A minibinder against 7,8-dihydroneopterin aldolase

The binder covers a largely acidic surface on 7,8-dihydroneopterin aldolase from Actinomycetota, where helices and neighbouring loops present carboxylates, exposed backbone and small hydrophobic patches. The 66-residue binder meets this surface with two helices. All structures and effects described here are computed, and none has been confirmed by experiment.

Target sequence: MDEIRLRGLTVTGHHGVFEQEKREGQPFVIDATLGVDTREAARTDHLGDTVDYGALADELAEIVAGPSFDLIETLAERLAETALELAGVQWVEIVVHKPQAPIARQFADVAVKIRRERS

Starting binder: SMEDYDFTPEQKAWLEKFLERRVERRLKQALLRAGGEPPEEVRERVREDLAPRQENFLEEFERVSN

Modelled complex:
């Protein structure tokens, strides 16, 4: 199955259990991979036949910038549901990166990766 | 419906805007596929198609936010 990949969508969000995170916010980086069949859109070259990844990016960004969740697992689940709602998307893989997570250690990134399929 | 849930005024405002924007985004693509159908008929079809997903979004949002 073909894939559409939206990589590096960076949005300030307020997700986290700590009051400082809920108040101040931090950057979250989203990767979304969509399982789709791209052949018909490629054959017709019609904008109406493709998955609207521009609209998806806007919607995902709104969720990340929206009301706070305590866990990035919860955020990832909400983003996956949103992606699967688009016509033609058979499965989605979401990665939520939280590189500035308040961990008292040196690290480069922490992320949650989930995969969900159309039910 | 929004009244069936225990949301704060801030949550309600955000949810109403978000759910309407979702309709608008789907309408934009639906109109590209429509072959001259009246826009209000296309909008109604989009709202009906989205309705169960919008309700599920509200349910899950309440569950994880409250």
């Amino acid at each position: 199955m073909d894939e559409i990949r939206l990589r590096g969508l960076t949005v300030t969000g307020h997700h986290g259990v700590f009051e400082q995170e809920k108040r101040e916010g931090q950057p979250f980086v989203i990767d979304a991979t969509l399982g789709v069949d791209t052949r018909e859109a490629a054959r017709t070259d019609h904008l109406g036949d493709t998955v609207d990844y521009g609209a998806l990016a806007d919607e995902l960004a709104e969720i990340v910038a929206g009301p706070s969740f305590d866990l990035i697992e919860t955020l990832a689940e909400r983003l996956a549901e949103t992606a699967l709602e688009l016509a033609g998307v058979q499965w989605v893989e979401i990665v939520v990166h939280k590189p500035q997570a308040p961990i008292a250690r040196q690290f480069a990134d922490v992320a949650v990766k989930i995969r969900r399929e159309r039910s | 419906s929004m009244e069936d849930y225990d949301f704060t005024p801030e949550q309600k405002a955000w949810l109403e805007k978000f759910l309407e924007r979702r309709v608008e985004r789907r309408l934009k693509q639906a109109l590209l596929r429509a072959g001259g159908e009246p826009p209000e008929e296309v909008r109604e079809r989009v709202r009906e198609d989205l309705a169960p997903r919008q309700e599920n979004f509200l349910e899950e949002f309440e569950r994880v936010s409250n």

Each round mutates the parent sequence, meaning the best binder so far. The parent changes only where stated.

Round 1 introduces p.Arg53Gln and p.Ser65Leu in helix 2. Arg53 rests against target Glu85 but lies near the like-charged target Arg118, and Ser65 only grazes target Phe69. The predicted consequence for complex formation is a gain, and both mutations enter the parent sequence. Gln53 still meets Glu85, while Leu65 packs against target Pro67 and Phe69. Relief of repulsion and better hydrophobic cover may both contribute, although binder Arg26 loses its salt bridge to Glu85.

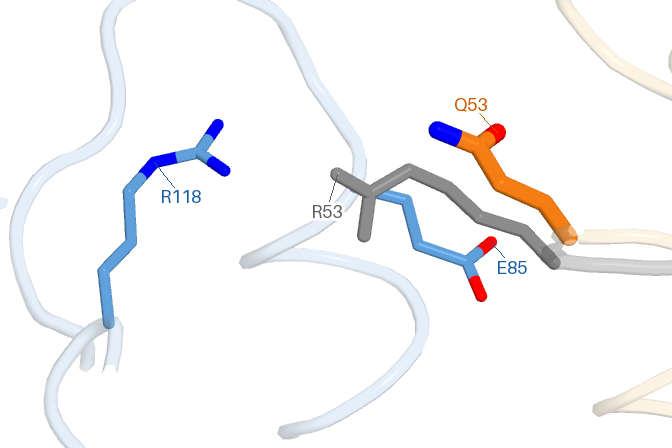
The p.Arg53Gln site with target Glu85 and Arg118, showing the old side chain in gray, the new one in orange and target residues in blue. Here and below, any dashes link polar atoms that lie close in one sampled model; the text follows the consensus of the predictions, so the two can differ.

Round 2 pairs p.Arg33Lys in helix 1 with p.Arg43Glu in helix 2. Arg33 lies against target Gly48 and hydrogen-bonds to its backbone, while Arg43 has no lasting target contact. The pair is predicted to be neutral for binding. Lys33 keeps the packing without the hydrogen bond, suggesting that this bond matters little, and Glu43 stays off the target.

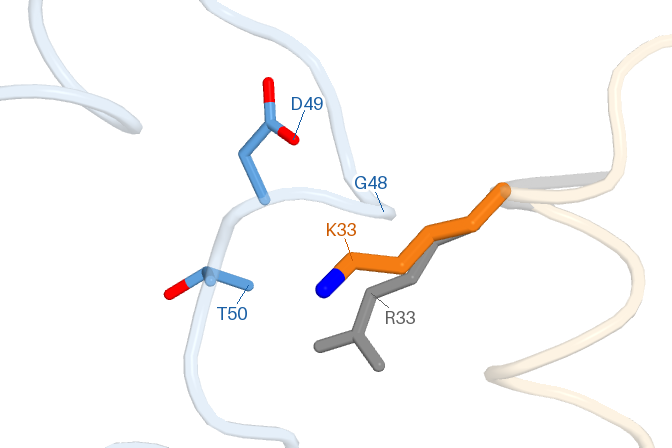
The p.Arg33Lys site with target Gly48, Asp49 and Thr50.

Round 3 combines p.Val23Phe in helix 1 with p.Arg43Glu and p.Asn56Arg in helix 2. Only Asn56 reaches the target, brushing Glu81. The modelled complex is tighter than the parent's, and all three mutations are kept. Arg56 forms a salt bridge with target Glu85, while Phe23 and Glu43 make no stable contact. A new positive charge beside the acidic helix is a plausible cause, though it is not tested alone.

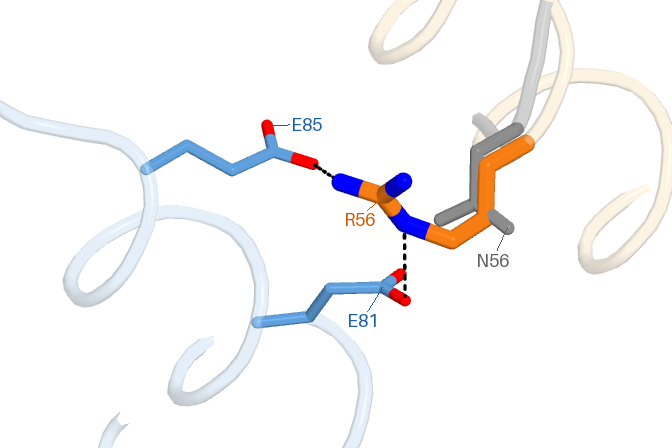
The p.Asn56Arg site with target Glu81 and Glu85.

Round 4 tries p.Arg33Lys with p.Leu58Met in helix 2. Arg33 now simply packs against target Gly48, and Leu58 is off the interface. Predicted recognition of the target is about equal to the parent's. Lys33 takes over the Gly48 contact and Met58 adds none, consistent with two conservative exchanges.

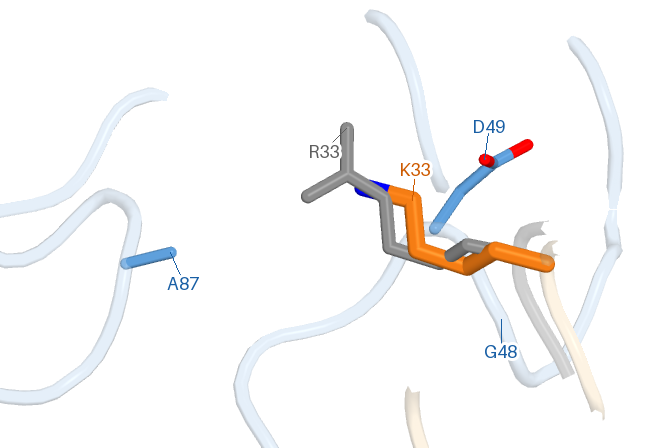
The p.Arg33Lys site with target Gly48, Asp49 and Ala87.

Round 5 joins p.Leu19Phe to p.Arg33Lys, both in helix 1. Leu19 has no regular target contact, and Arg33 sits against target Gly48. The computed result is a gain in complex formation, and both mutations pass into the parent sequence. Lys33 keeps that contact and Phe19 makes none, so the mutated residues' own contacts do not explain the gain. Elsewhere, binder Arg25 gains a salt bridge to target Asp58, binder Gln29 meets target Asp52, and binder Gln53 hydrogen-bonds to the backbone of target Glu85. The phenylalanine may subtly change how the helices sit.

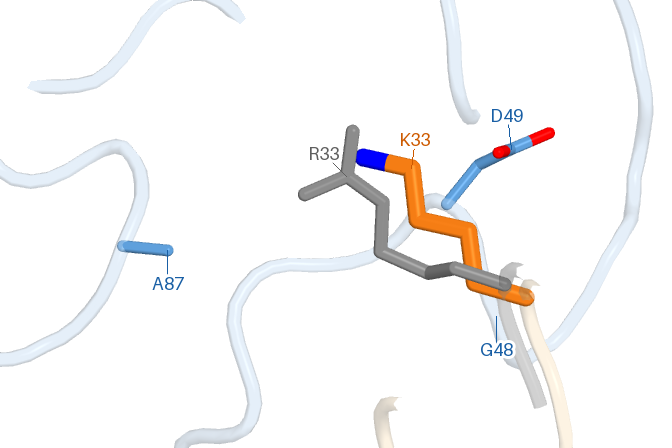
The p.Arg33Lys site beside target Gly48, Asp49 and Ala87.

Round 6 makes p.Asp49Glu, p.Leu58Met and p.Glu62Tyr, at helix 2 positions that do not engage the target. The set is expected to be neutral for binding. The replacements also stay clear, which probably explains why even exchanging an acid for an aromatic ring has little effect.

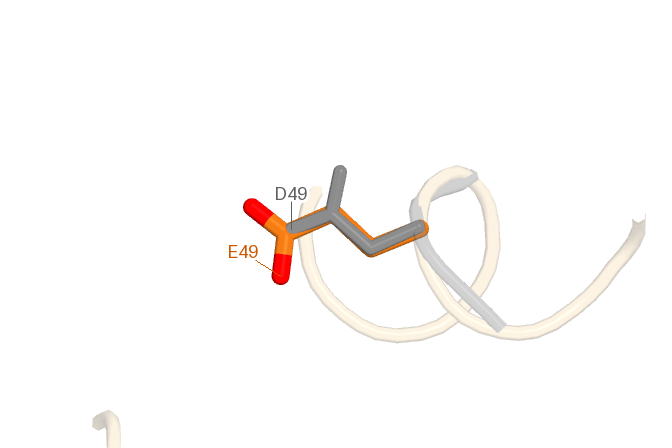
The p.Asp49Glu site, with no target residue close enough to draw.

Round 7 tests p.Ala51Arg, p.Gln54Met and p.Glu59Arg, also in helix 2 and without persistent target contacts. The variant is predicted to bind about as tightly as the parent. None of the new side chains finds a partner, so extra positive charge seems of little use when it cannot reach the target's acids.

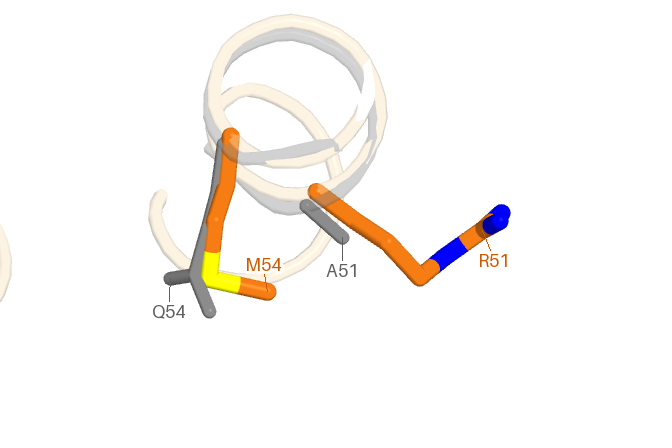
The p.Ala51Arg and p.Gln54Met sites, with no target residue within drawing range.

Round 8 brings together p.Phe18Val and p.Arg25Tyr in helix 1 and p.Glu60Asp in helix 2. Phe18 packs against target Glu59, Glu62 and Ile63. Arg25 lies over target Ala55 and forms salt bridges with target Asp58 and Glu62, while Glu60 pairs with target Arg78. Predicted recognition is far poorer than the parent's. The variant has no reliable placement on the target, so its contacts cannot be read. Shrinking a hydrophobic anchor, removing a positive charge and shortening an acid could each contribute.

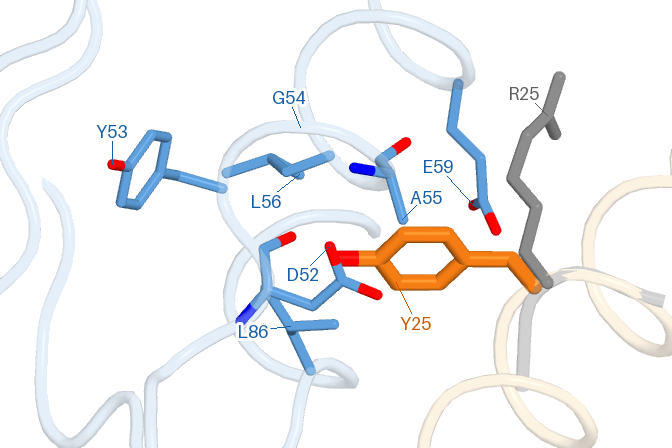
The p.Arg25Tyr site, with the variant overlaid on the parent's pose, near target Asp52, Ala55, Leu56 and Glu59.

Round 9 takes p.Asp49Glu and p.Leu58Met as a pair, both at sites away from the target. The model shows no real difference in complex formation. Neither new residue makes contact, and each preserves the general chemistry of the old one.

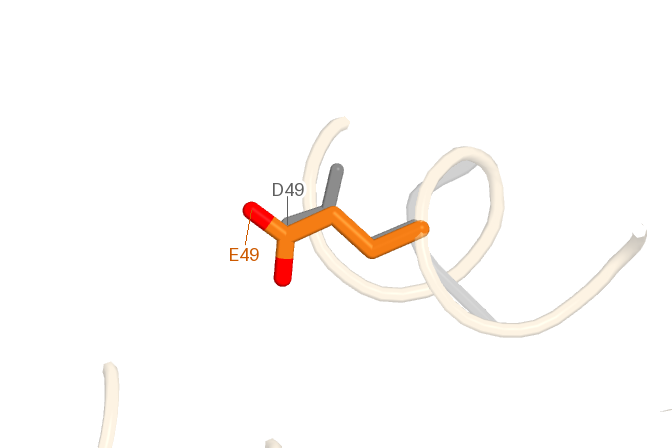
The p.Asp49Glu site, with no target residue near enough to show.

Round 10 couples p.Asp49Glu with p.Ala51Arg, where neither original residue holds a target contact. The combination is predicted to be neutral for binding. The longer side chains still do not engage the target, which likely accounts for their tolerance.

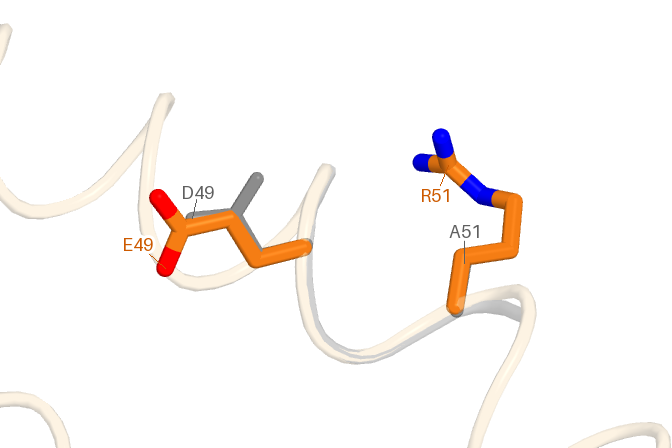
The p.Asp49Glu and p.Ala51Arg sites, with no target residue in range.

Round 11 introduces p.Arg25Asn, p.Leu58Ala and p.Glu60Phe. Arg25 bridges to target Asp58 and Glu62, Leu58 is outside the interface, and Glu60 bridges to target Arg78. The modelled complex is less tight than the parent's. Asn25 retains only packing against target Ala55, and Ala58 makes no contact. Phe60 gives up the charge pair but settles against target Phe69, Thr74 and Arg78. The added packing apparently fails to repay the lost salt bridges, though the smaller Ala58 could also affect the binder's fold.

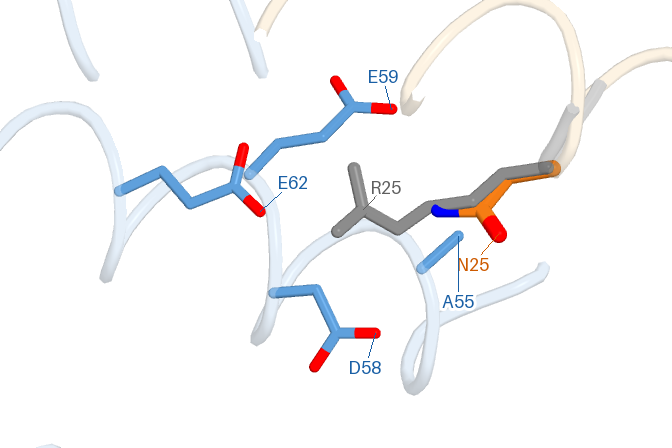
The p.Arg25Asn site with target Ala55, Asp58, Glu59 and Glu62.

Round 12 makes p.Arg21Tyr in helix 1 and p.Gln53Ala in helix 2. Arg21 forms a salt bridge with target Glu62, and Gln53 packs against target Glu85 and hydrogen-bonds to its backbone. Computed recognition falls far below the parent's. Tyr21 only skims Glu62, Ala53 keeps the packing but cannot make the side-chain hydrogen bond, and binder Arg22 loses its salt bridge to Glu85. Weaker polar anchoring on both helices is the likely reason.

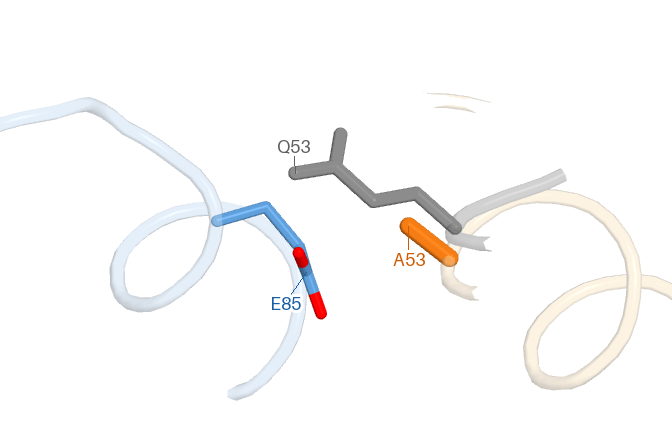
The p.Gln53Ala site with target Glu85.

Round 13 combines p.Arg26Lys, p.Gln29Glu and p.Lys33Phe in helix 1. Arg26 lightly touches target Glu59, Glu85 and Leu86. Gln29 hydrogen-bonds to the backbone of target Leu47, Gly48 and Thr50 and rests against target Asp52, while Lys33 meets Gly48. The predicted consequence is a large loss in complex formation. Lys26 drops out of contact, and Phe33 spreads over target His46, Leu47 and Gly48. Glu29 loses the hydrogen bonds and puts a negative charge near Asp52. It is the likeliest culprit, since a carboxylate cannot donate hydrogen bonds as an amide does.

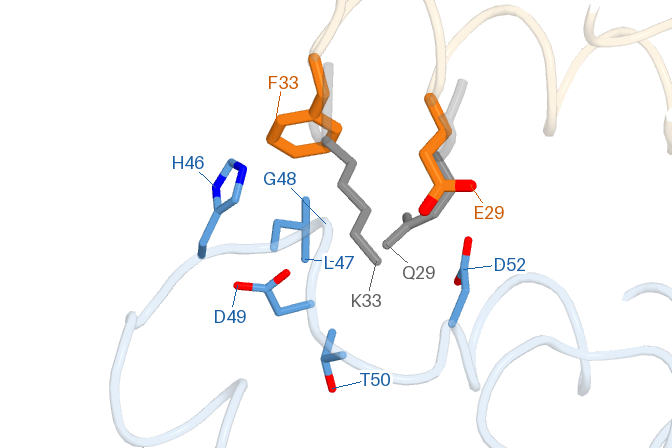
The p.Gln29Glu and p.Lys33Phe sites with target His46, Leu47, Gly48, Thr50 and Asp52.

Round 14 tests p.Phe18Ile, p.Gln29Arg and p.Leu32Met in helix 1. Phe18 covers target Glu59, Glu62 and Ile63, Gln29 holds the loop backbone, and Leu32 leans on target Leu47. The set is predicted to be strongly unfavorable for binding. Arg29 loses the bond to target Gly48 but keeps those to Leu47 and Thr50 and adds a salt bridge with target Asp52. Met32 still meets Leu47. Ile18 reaches only Glu62, and binder Trp14 loses target Ile63, so uncovering that hydrophobic patch may outweigh the new charge pair.

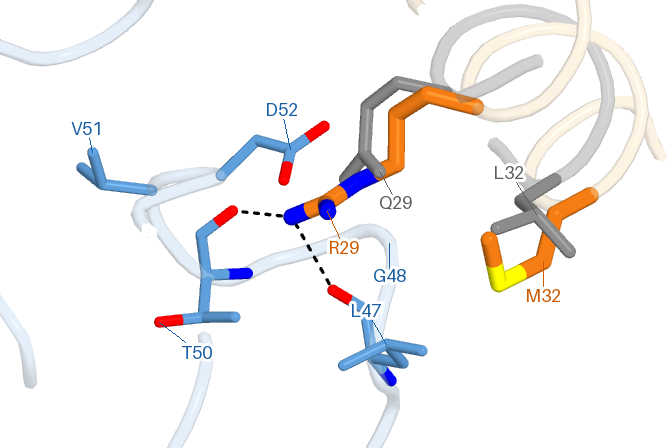
The p.Gln29Arg and p.Leu32Met sites with target Leu47, Gly48, Thr50 and Asp52.

Round 15 pairs p.Leu32Ser with p.Gln53Asn. Leu32 packs against target Leu47, and Gln53 bonds to the backbone of target Glu85. The variant is expected to bind far less tightly than the parent. Ser32 leaves Leu47 and just grazes target Gly48, and binder Gln29 loses its bonds to both residues. Asn53 still hydrogen-bonds to Glu85, but no longer to its backbone. The leucine may help seat Gln29 on the loop, although the shorter amide at position 53 could share the blame.

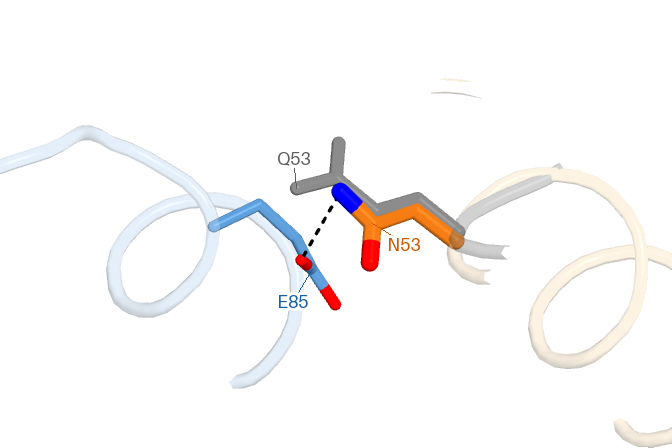
The p.Gln53Asn site with target Glu85.

Round 16 combines p.Asp49Glu and p.Gln54Met, at positions with no sustained target contact. Predicted recognition roughly matches the parent's. Both replacements remain off the interface, and a new hydrogen bond from binder Arg26 to the backbone of target Glu85 brings no evident benefit.

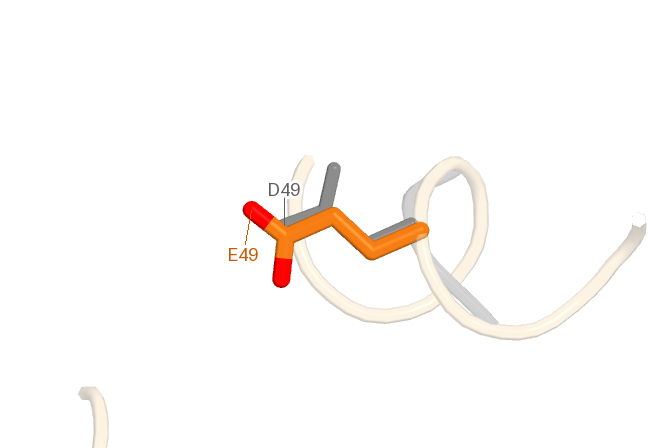
The p.Asp49Glu site, with no target residue close enough to appear.

Round 17 makes p.Arg22His and p.Arg26Asn in helix 1. Arg22 forms salt bridges with target Glu59 and Glu85, and Arg26 brushes the same acids and target Leu86. The computed effect on complex formation is a large loss. His22 keeps packing and a hydrogen bond with Glu59 but no salt bridge, Asn26 loses contact, and binder Gln29 releases target Leu47, Thr50 and Asp52. Removing positive charge between these acids probably loosens helix 1.

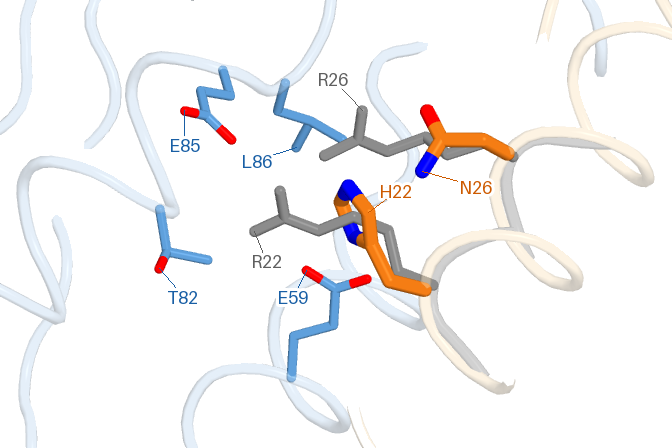
The p.Arg22His and p.Arg26Asn sites with target Glu59, Thr82, Glu85 and Leu86.

The best design overall is the parent sequence from round 5, carrying p.Leu19Phe, p.Val23Phe, p.Arg33Lys, p.Arg43Glu, p.Arg53Gln, p.Asn56Arg and p.Ser65Leu. It is predicted to bind far better than the starting binder, with a confidently modelled interface.

Final binder: SMEDYDFTPEQKAWLEKFFERRFERRLKQALLKAGGEPPEEVEERVREDLAPQQERFLEEFERVLN

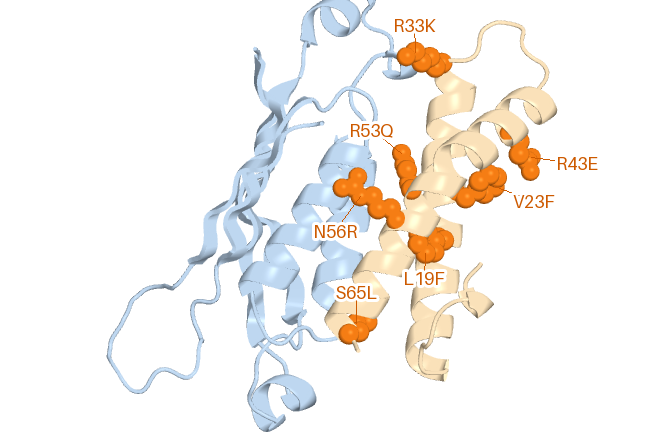
The whole final complex, with the target in pale blue, the binder in pale orange and side chains that differ from the start as orange spheres.

Because mutations come in groups, preferences at single positions are inferences. The predictions favor long, positive side chains facing the target's acids: binder Arg21, Arg22 and Arg25 against Asp58, Glu59, Glu62 and Glu85, and binder Arg56, which pairs with target Glu81 in the final model. Binder Glu60 supplies the opposite charge for target Arg78. Glutamine suits binder positions 29 and 53, where it bonds to the backbone of the target's Leu47 loop and Glu85.

The predictions also favor bulky hydrophobic groups, with binder Trp14 and Phe18 over target Ile63, binder Leu32 on target Leu47, and binder Phe61, Val64 and Leu65 around target Phe69. Binder positions 49, 51, 54, 59 and 62 tolerate the changes tried without gain. The changes to avoid are shrinking the hydrophobic anchors, removing the arginines of helix 1 that form salt bridges, shortening Gln53, and placing an acid near target Asp52.